# Reading a nanobody's interface with a DUF306 protein

Our starting design is a nanobody modelled against the strands and loops of a DUF306 domain-containing protein from Rhodobacterales.

Target: MCLSPLCLALSATLGACAGDETLSGHGAREGTWRLSELDGAAFEARATLGFPAPGRISGDGPCNAFNGTQGAPYPWFQAEMLLSTRRACPDLQAENAYFRALTEMTLAEVQDDILILSNTDGREMVFQREAADQP

Starting nanobody: EVQLVESGGGLVQAGGSLRLSCAASGFTVSEALMDWYRQAPGKQRVVVASISDEGQTAYSNSVKGRFTISRDNAKNTVYLQMNSLKPEDTAVYYCAALPDFYTPNGPYYWGQGTQVTVSS

The predicted pose of the binder on its target:
């Protein structure tokens, strides 16, 4: 419901339900998504993606926490403005692959506990929703 | 209690400059992701500038080269220097924070906003 006092006060008739048009408003907001496959191959290191606010993405790469923007309306996807911590760890090559793939995806599909990011060049990332009680 | 208080907005002619400030309390800006968002009339709120805990910055294409985000850790304050302002920069500008950059799923906080109006 987009009838918060702020939303209603500005655009009661024109902006009705002009809330989150991005992936986070279409089933991706709840929980944390863990990357299971990259381009059809199992992704062994832990890499996650979350949608903490409209237009934002965040998560943990294999080595570093990161944050960025995703303002494209669903089913489009566009990861931009990525910033990360700067830890070195053994999985840095996997992390570089994760961040690079994330910035190359242009399409998203979410259904239940599966999130798929893809592009027209044949790249694909398959995420599984993690359990809510994970420490 | 986390609080973000913006100031420095106002009316300025095109080509002019303004400097916005965001005073933070309840967390340390040098541990956080700090953002400036803006919301133009009738549009969604969008990120225009970000600064990480280590001082890395990122900008949207619409403001790159004209806006600079910075911070003063001693004052726990983040700034947005806006140069070469254009009428399309007219918006309410919001400071926002993720207080711990290492906890990317943590809560996200917003200030009340400050109006910037750029006249032609």
């Amino acid at each position: 419901m987009c009838l918060s006092p702020l939303c209603l006060a500005l655009s009661a008739t024109l902006g009705a339900c002009a809330g989150d048009e991005t992936l986070s408003g279409h089933g991706a907001r709840e929980g944390t998504w863990r990357l299971s496959e990259l381009d059809g191959a199992a992704f062994e290191a832990r890499a996650t993606l979350g949608f903490p606010a409209p237009g934002r993405i965040s998560g943990d790469g294999p080595c570093n926490a990161f944050n960025g923007t995703q303002g494209a309306p669903y089913p489009w996807f566009q990861a931009e403005m990525l910033l990360s911590t700067r830890r070195a760890c053994p999985d840095l090559q996997a992390e570089n692959a994760y961040f690079r793939a994330l910035t190359e995806m242009t399409l998203a599909e979410v259904q239940d506990d599966i999130l798929i990011l893809s592009n027209t060049d044949g790249r694909e990332m398959v995420f599984q929703r993690e359990a809510a009680d994970q420490p | 209690e986390v609080q973000l208080v913006e100031s420095g907005g106002g009316l300025v002619q095109a080509g002019g400059s303004l400097r916005l400030s965001c005073a933070a309390s309840g967390f340390t800006v040098s541990e956080a992701l700090m953002d400036w968002y803006r919301q133009a009339p009738g549009k969604q709120r969008v990120v225009v500038a970000s600064i990480s805990d280590e001082g890395q910055t990122a900008y949207s294409n619409s403001v790159k080269g004209r806006f600079t985000i910075s911070r003063d850790n001693a004052k726990n304050t983040v700034y947005l220097q806006m140069n070469s302002l254009k009428p399309e920069d007219t918006a309410v500008y919001y400071c926002a924070a993720l207080p711990d950059f290492y906890t990317p799923n943590g809560p996200y906080y917003w200030g009340q906003g400050t109006q910037v109006t750029v006249s032609s």

Nobody measured binding here; all structures and outcomes are computed predictions. Numbering is sequential along each chain, not an antibody scheme, and residues are the nanobody's unless marked as the target's.

In CDR1, Leu33 rests on target Asn67, and Asp35 forms a salt bridge with target Arg56. CDR2 covers target Met81, Leu83 and Arg86. In CDR3, Phe101 lies along target residues 83–85, Pro104 sits by target Ser58, and Tyr108 hydrogen-bonds to target Arg56. Each design is compared with the parent sequence, the best so far.

## Around target Arg56 and Thr85

What do Leu33Ile, Asp35Ala, Ser50His and Tyr108Phe do to binding?

Prediction: They weaken it greatly. No reliable pose emerges. Alanine cannot keep the salt bridge to target Arg56 and phenylalanine lacks tyrosine's hydroxyl, but we cannot single out one swap.

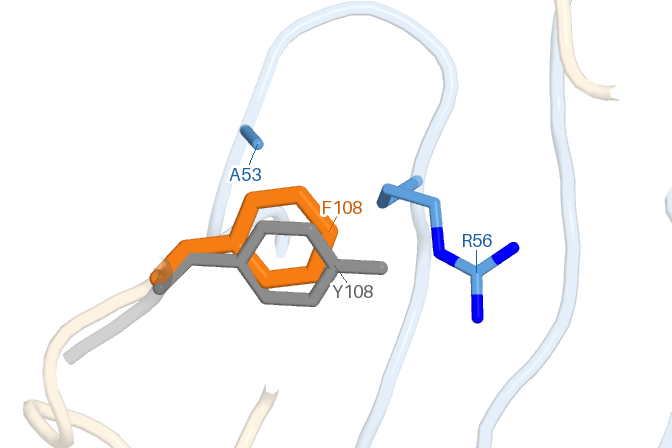
Tyr108Phe laid onto the parent pose near target Ala53 and Arg56, with the old side chain gray, the new orange and the target blue. Only one of the repeated predictions is pictured each time, with dashes for its possible hydrogen bonds; the text goes by what most predictions agree on, which may be fewer bonds.

Do Asp35Tyr and Ala58Phe make a better or a worse binder?

Prediction: A much worse binder, with no dependable placement. The charge facing target Arg56 disappears, and a ring may crowd target Met81 and Leu83, where alanine fits.

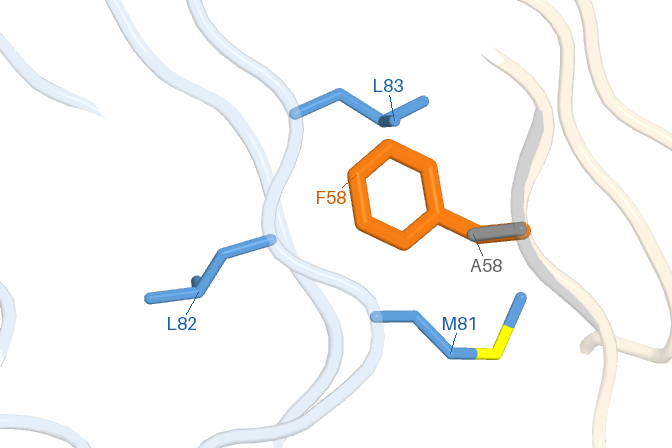
Ala58Phe laid onto the parent pose near target Met81, Leu82 and Leu83.

In which direction does Tyr102Ser push binding?

Prediction: Upward. Tyrosine leans on target Thr85 and Arg87, whereas serine only grazes target Ala65 and Thr85. Perhaps the ring costs more to accommodate than its contacts repay. This design becomes the parent sequence.

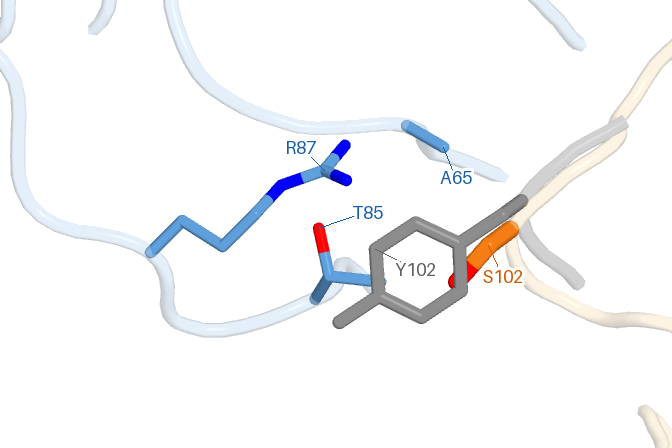
Tyr102Ser beside target Ala65, Thr85 and Arg87.

What happens to binding with Leu33Ile, Ser50Asn, Tyr59Phe and Tyr108Trp?

Prediction: It weakens sharply. In the parent sequence, Leu33 touches target Asn67, and Tyr108 now hydrogen-bonds to that same residue. Disturbing both may matter, but the new pose is too uncertain to tell.

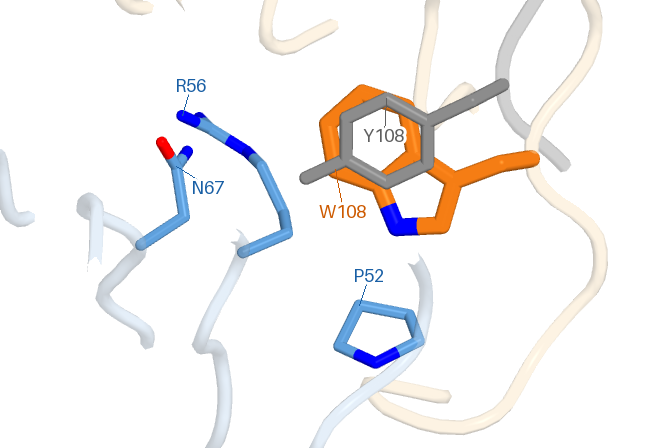
Tyr108Trp with target Pro52, Arg56 and Asn67.

Would you expect a better or a worse binder from Ser102Phe?

Prediction: A worse one. Phenylalanine recovers tyrosine's contacts with target Thr85 and Arg87. Both rings lose to serine, suggesting that the trouble is aromatic bulk rather than tyrosine's hydroxyl.

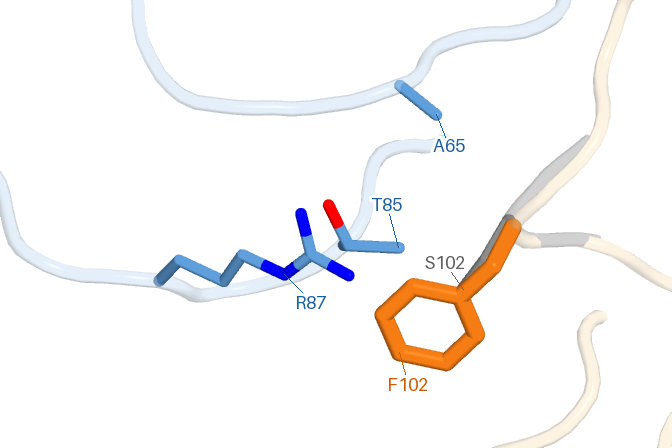
Ser102Phe beside target Ala65, Thr85 and Arg87.

## Target Asn67 and the Leu83–Arg86 loop

Which way do Glu54Trp and Gln56Ile push binding?

Prediction: Downward. Tryptophan still touches target Arg86 but forfeits the salt bridge, while residue 56 leaves that arginine for target Leu83. Hydrophobic contact seems a poor replacement for these polar partners.

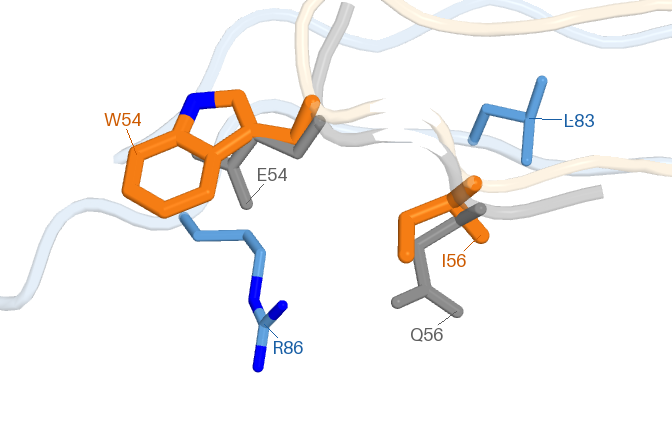
Glu54Trp and Gln56Ile with target Leu83 and Arg86.

What do Phe101Tyr and Tyr108Phe do to binding?

Prediction: They weaken it greatly. Tyr101 hydrogen-bonds to the backbone of target Leu83, but of phenylalanine's broad packing keeps only target Thr85. Phe108 meets target Arg56 and loses the hydrogen bond to target Asn67. Either swap could contribute.

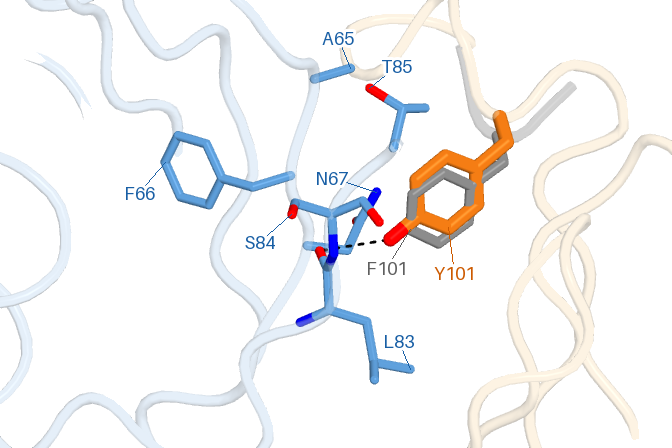
Phe101Tyr among target Asn67, Leu83, Ser84 and Thr85.

Could you judge whether Leu33Ile alone makes a better or a worse binder?

Prediction: A far worse one, lacking a credible pose. Isoleucine branches closer to the backbone, so the fit against target Asn67 probably depends on shape. This swap might suffice to explain both earlier losses that include it.

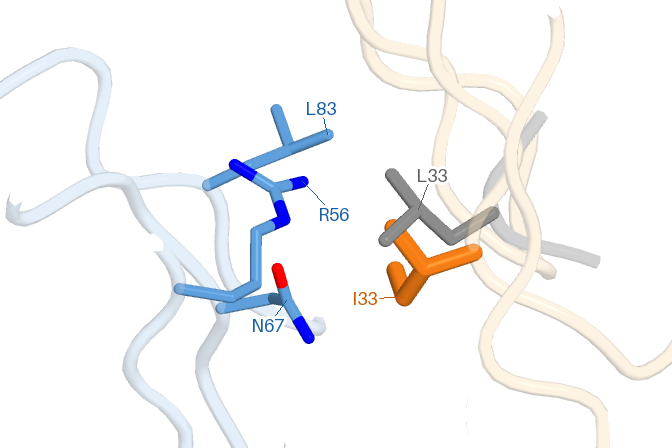
Leu33Ile with target Arg56, Asn67 and Leu83.

In which direction do Ser52Leu, Phe101Tyr, Pro104Ile and Tyr108Val move binding?

Prediction: Downward. The nanobody shifts, residue 104 loses its backbone hydrogen bond to target Ser58, and Tyr101 again packs only against target Thr85. New CDR2 contacts with target Ser84 apparently cannot compensate.

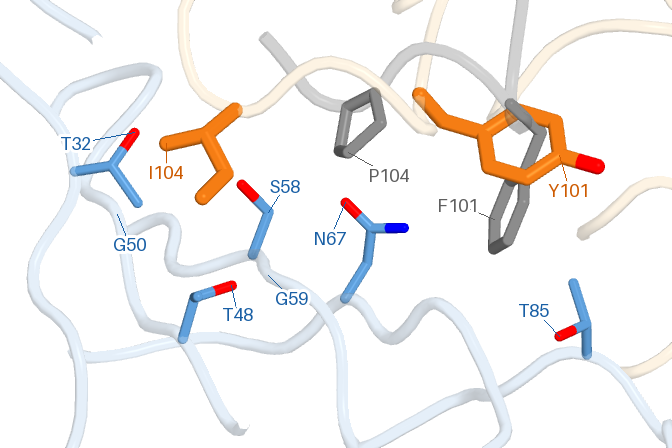
Pro104Ile and Phe101Tyr near target Thr32, Gly59 and Thr85, with the old binder laid onto the new pose.

What does Asp53Thr do to binding?

Prediction: It weakens it. Aspartate merely brushes target Thr85, and threonine makes no lasting contact, so the contacts leave this result unexplained.

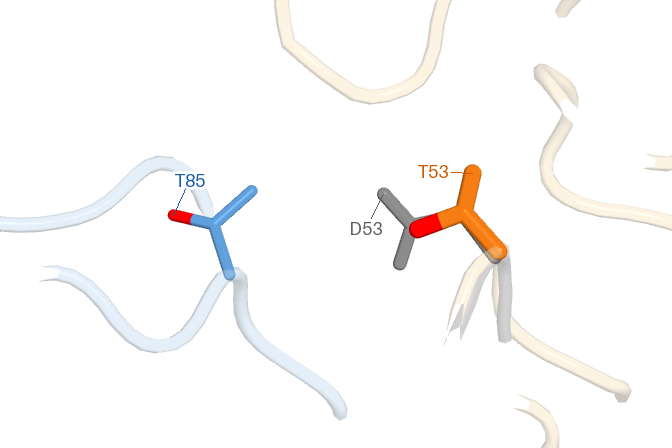
Asp53Thr near target Thr85.

## The target's Ser58–Asp60 strand and Leu83

Is the binder better or worse with Glu31Asp, Pro104His, Asn105Lys and Tyr108Gln?

Prediction: Better. His104 hydrogen-bonds to target Asp60, which proline's side chain cannot do. Phe101 adds contact with target Phe66 and a backbone hydrogen bond to target Asn67. The other new residues hardly engage the target, making histidine a plausible but unproven cause. All four swaps enter the parent sequence.

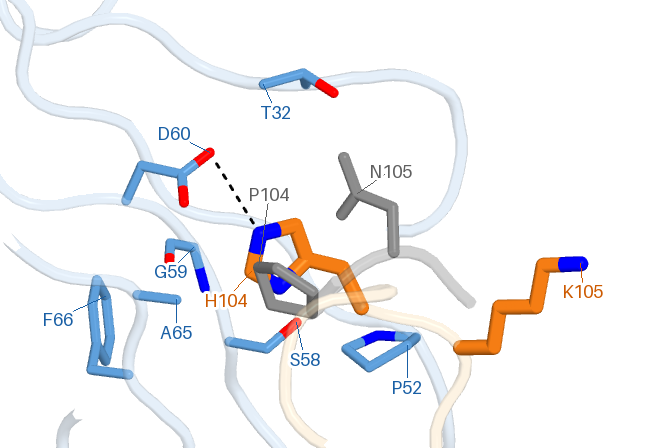
Pro104His and Asn105Lys with target Pro52, Ser58 and Asp60.

Where do Ser52Asp, Pro99Leu, His104Pro and Pro107Ile push binding?

Prediction: Steeply downward. The pose moves, the bond to target Asp60 vanishes, and Phe101 loses its recent gains. Rearranging prolines may reshape CDR3, while Asp52 puts a charge against the target's nonpolar Leu83.

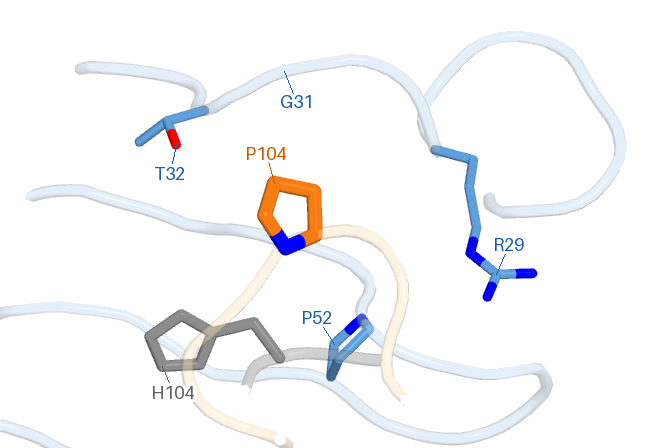
His104Pro near target Gly31 and Thr32, with the old binder laid onto the new pose.

What do Ser52Gly and Tyr59Val do to binding?

Prediction: They strengthen it. Residue 52 eases off target Leu83, and Gln56 moves there from target Arg86, perhaps using the freed space. Val59, like tyrosine, only skims target Met81. Hydrogen bonds appear from Asn61 to target Glu80 and from His104 to target Ser58. Both swaps carry forward.

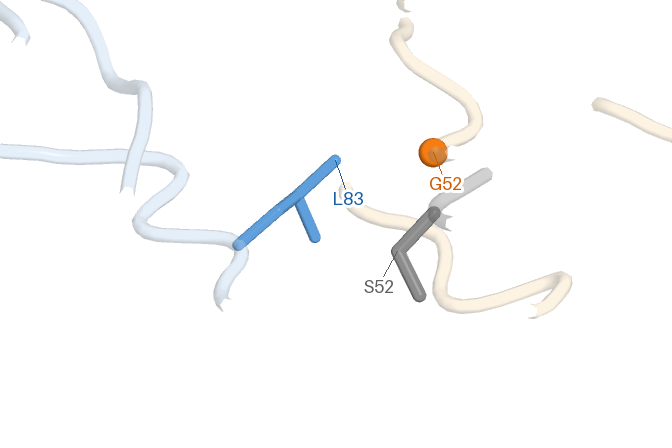
Ser52Gly beside target Leu83.

## Across the three CDRs

Do Asp35Asn, Gly52Ala, Val59Thr and Phe101His give a better or a worse binder?

Prediction: A much worse binder. In a shifted pose, neutral Asn35 trades the salt bridge with target Arg56 for a hydrogen bond to target Asn67. His101 loses phenylalanine's extensive packing. Both losses plausibly matter.

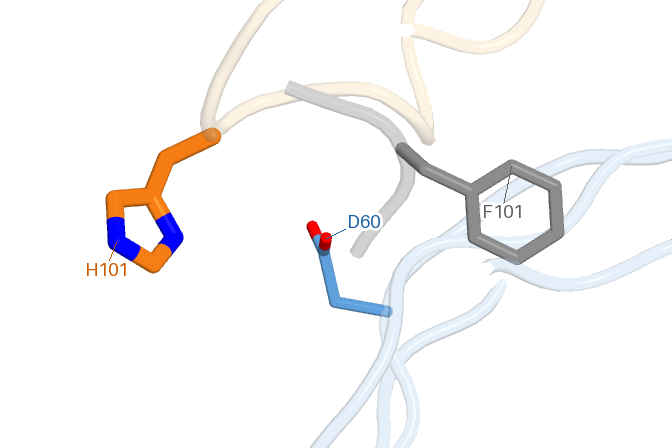
Phe101His near target Asp60, with the old binder laid onto the new pose.

Which way do Val59Tyr, Thr103Gly, His104Ala and Pro107Ile send binding?

Prediction: Far downward. Alanine gives up histidine's hydrogen bonds to target Ser58 and Asp60, and Asn61 releases target Glu80. Adding glycine and removing proline may also loosen CDR3.

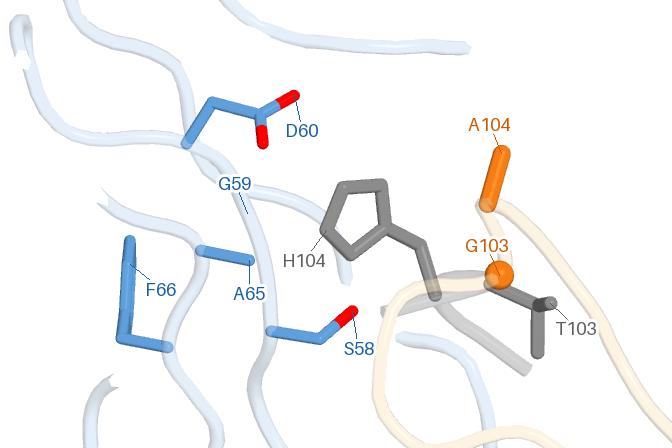
His104Ala and Thr103Gly with target Ser58, Gly59 and Asp60.

How do Leu33Ser and Gly52Trp affect binding?

Prediction: They weaken it greatly. Tryptophan spreads over target Phe66, Asn67 and residues 83–85, yet Ser33 scarcely reaches target Asn67. Gln56 leaves target Leu83, and Glu54 exchanges its bond to the backbone of target Arg86 for a salt bridge. The added surface apparently cannot repay the disruption.

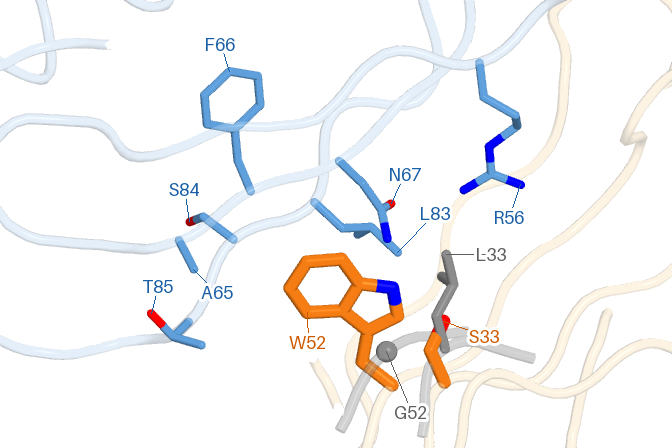
Gly52Trp and Leu33Ser with target Phe66, Asn67 and Leu83.

Would Glu54His and Phe101Leu make a better or a worse binder?

Prediction: A far worse one. His54 loses the hydrogen bond to the backbone of target Arg86. Leu101 keeps its backbone bond to target Asn67 but no longer covers target Phe66, Leu83 or Ser84, suggesting that a flat ring fits better.

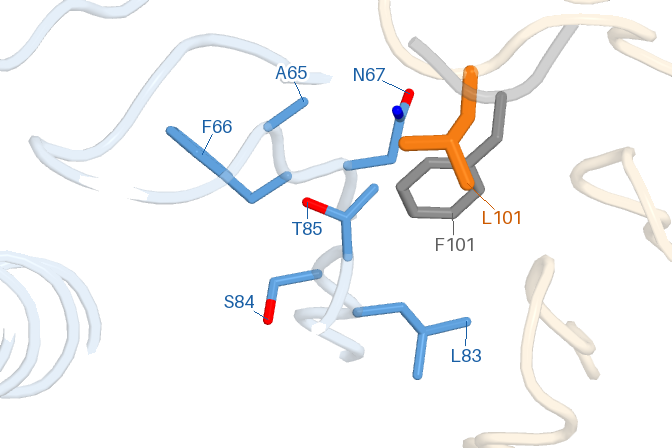
Phe101Leu among target Ala65, Phe66, Asn67 and Thr85.

## The whole interface

The best design, predicted to be far better than the start, carries Glu31Asp, Ser52Gly, Tyr59Val, Tyr102Ser, Pro104His, Asn105Lys and Tyr108Gln.

Final nanobody: EVQLVESGGGLVQAGGSLRLSCAASGFTVSDALMDWYRQAPGKQRVVVASIGDEGQTAVSNSVKGRFTISRDNAKNTVYLQMNSLKPEDTAVYYCAALPDFSTHKGPQYWGQGTQVTVSS

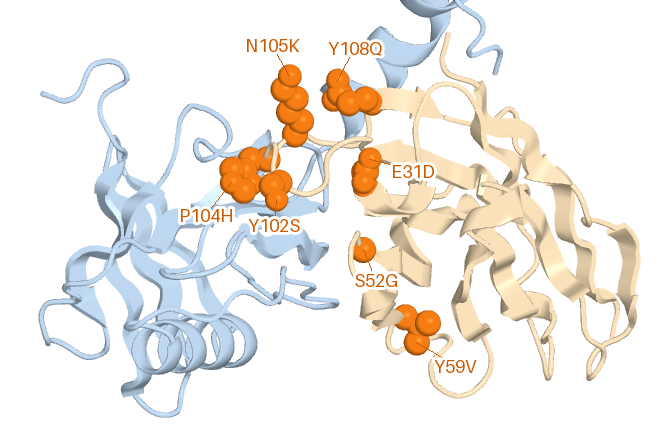
The final complex, with the target pale blue, the binder pale orange and the changed side chains as orange spheres.

So what does this target want? From single swaps, the predictions favor leucine over isoleucine at 33, against target Asn67; small serine over an aromatic ring at 102; and aspartate over threonine at 53.

Less certainly, because the swaps come in groups, they favor Phe101 spread across target Phe66, Asn67 and residues 83–85, and His104 hydrogen-bonding to target Ser58 and Asp60. They also favor acidic Asp35 opposite target Arg56, Glu54 beside target Arg86, and glycine leaving room at 52. Val47 and Ala58 supply compact nonpolar contact with target Met81.

The predictions argue against removing those acids, replacing Phe101, or adding bulk at 52, 58 or 102, even where a larger side chain would touch more of the target.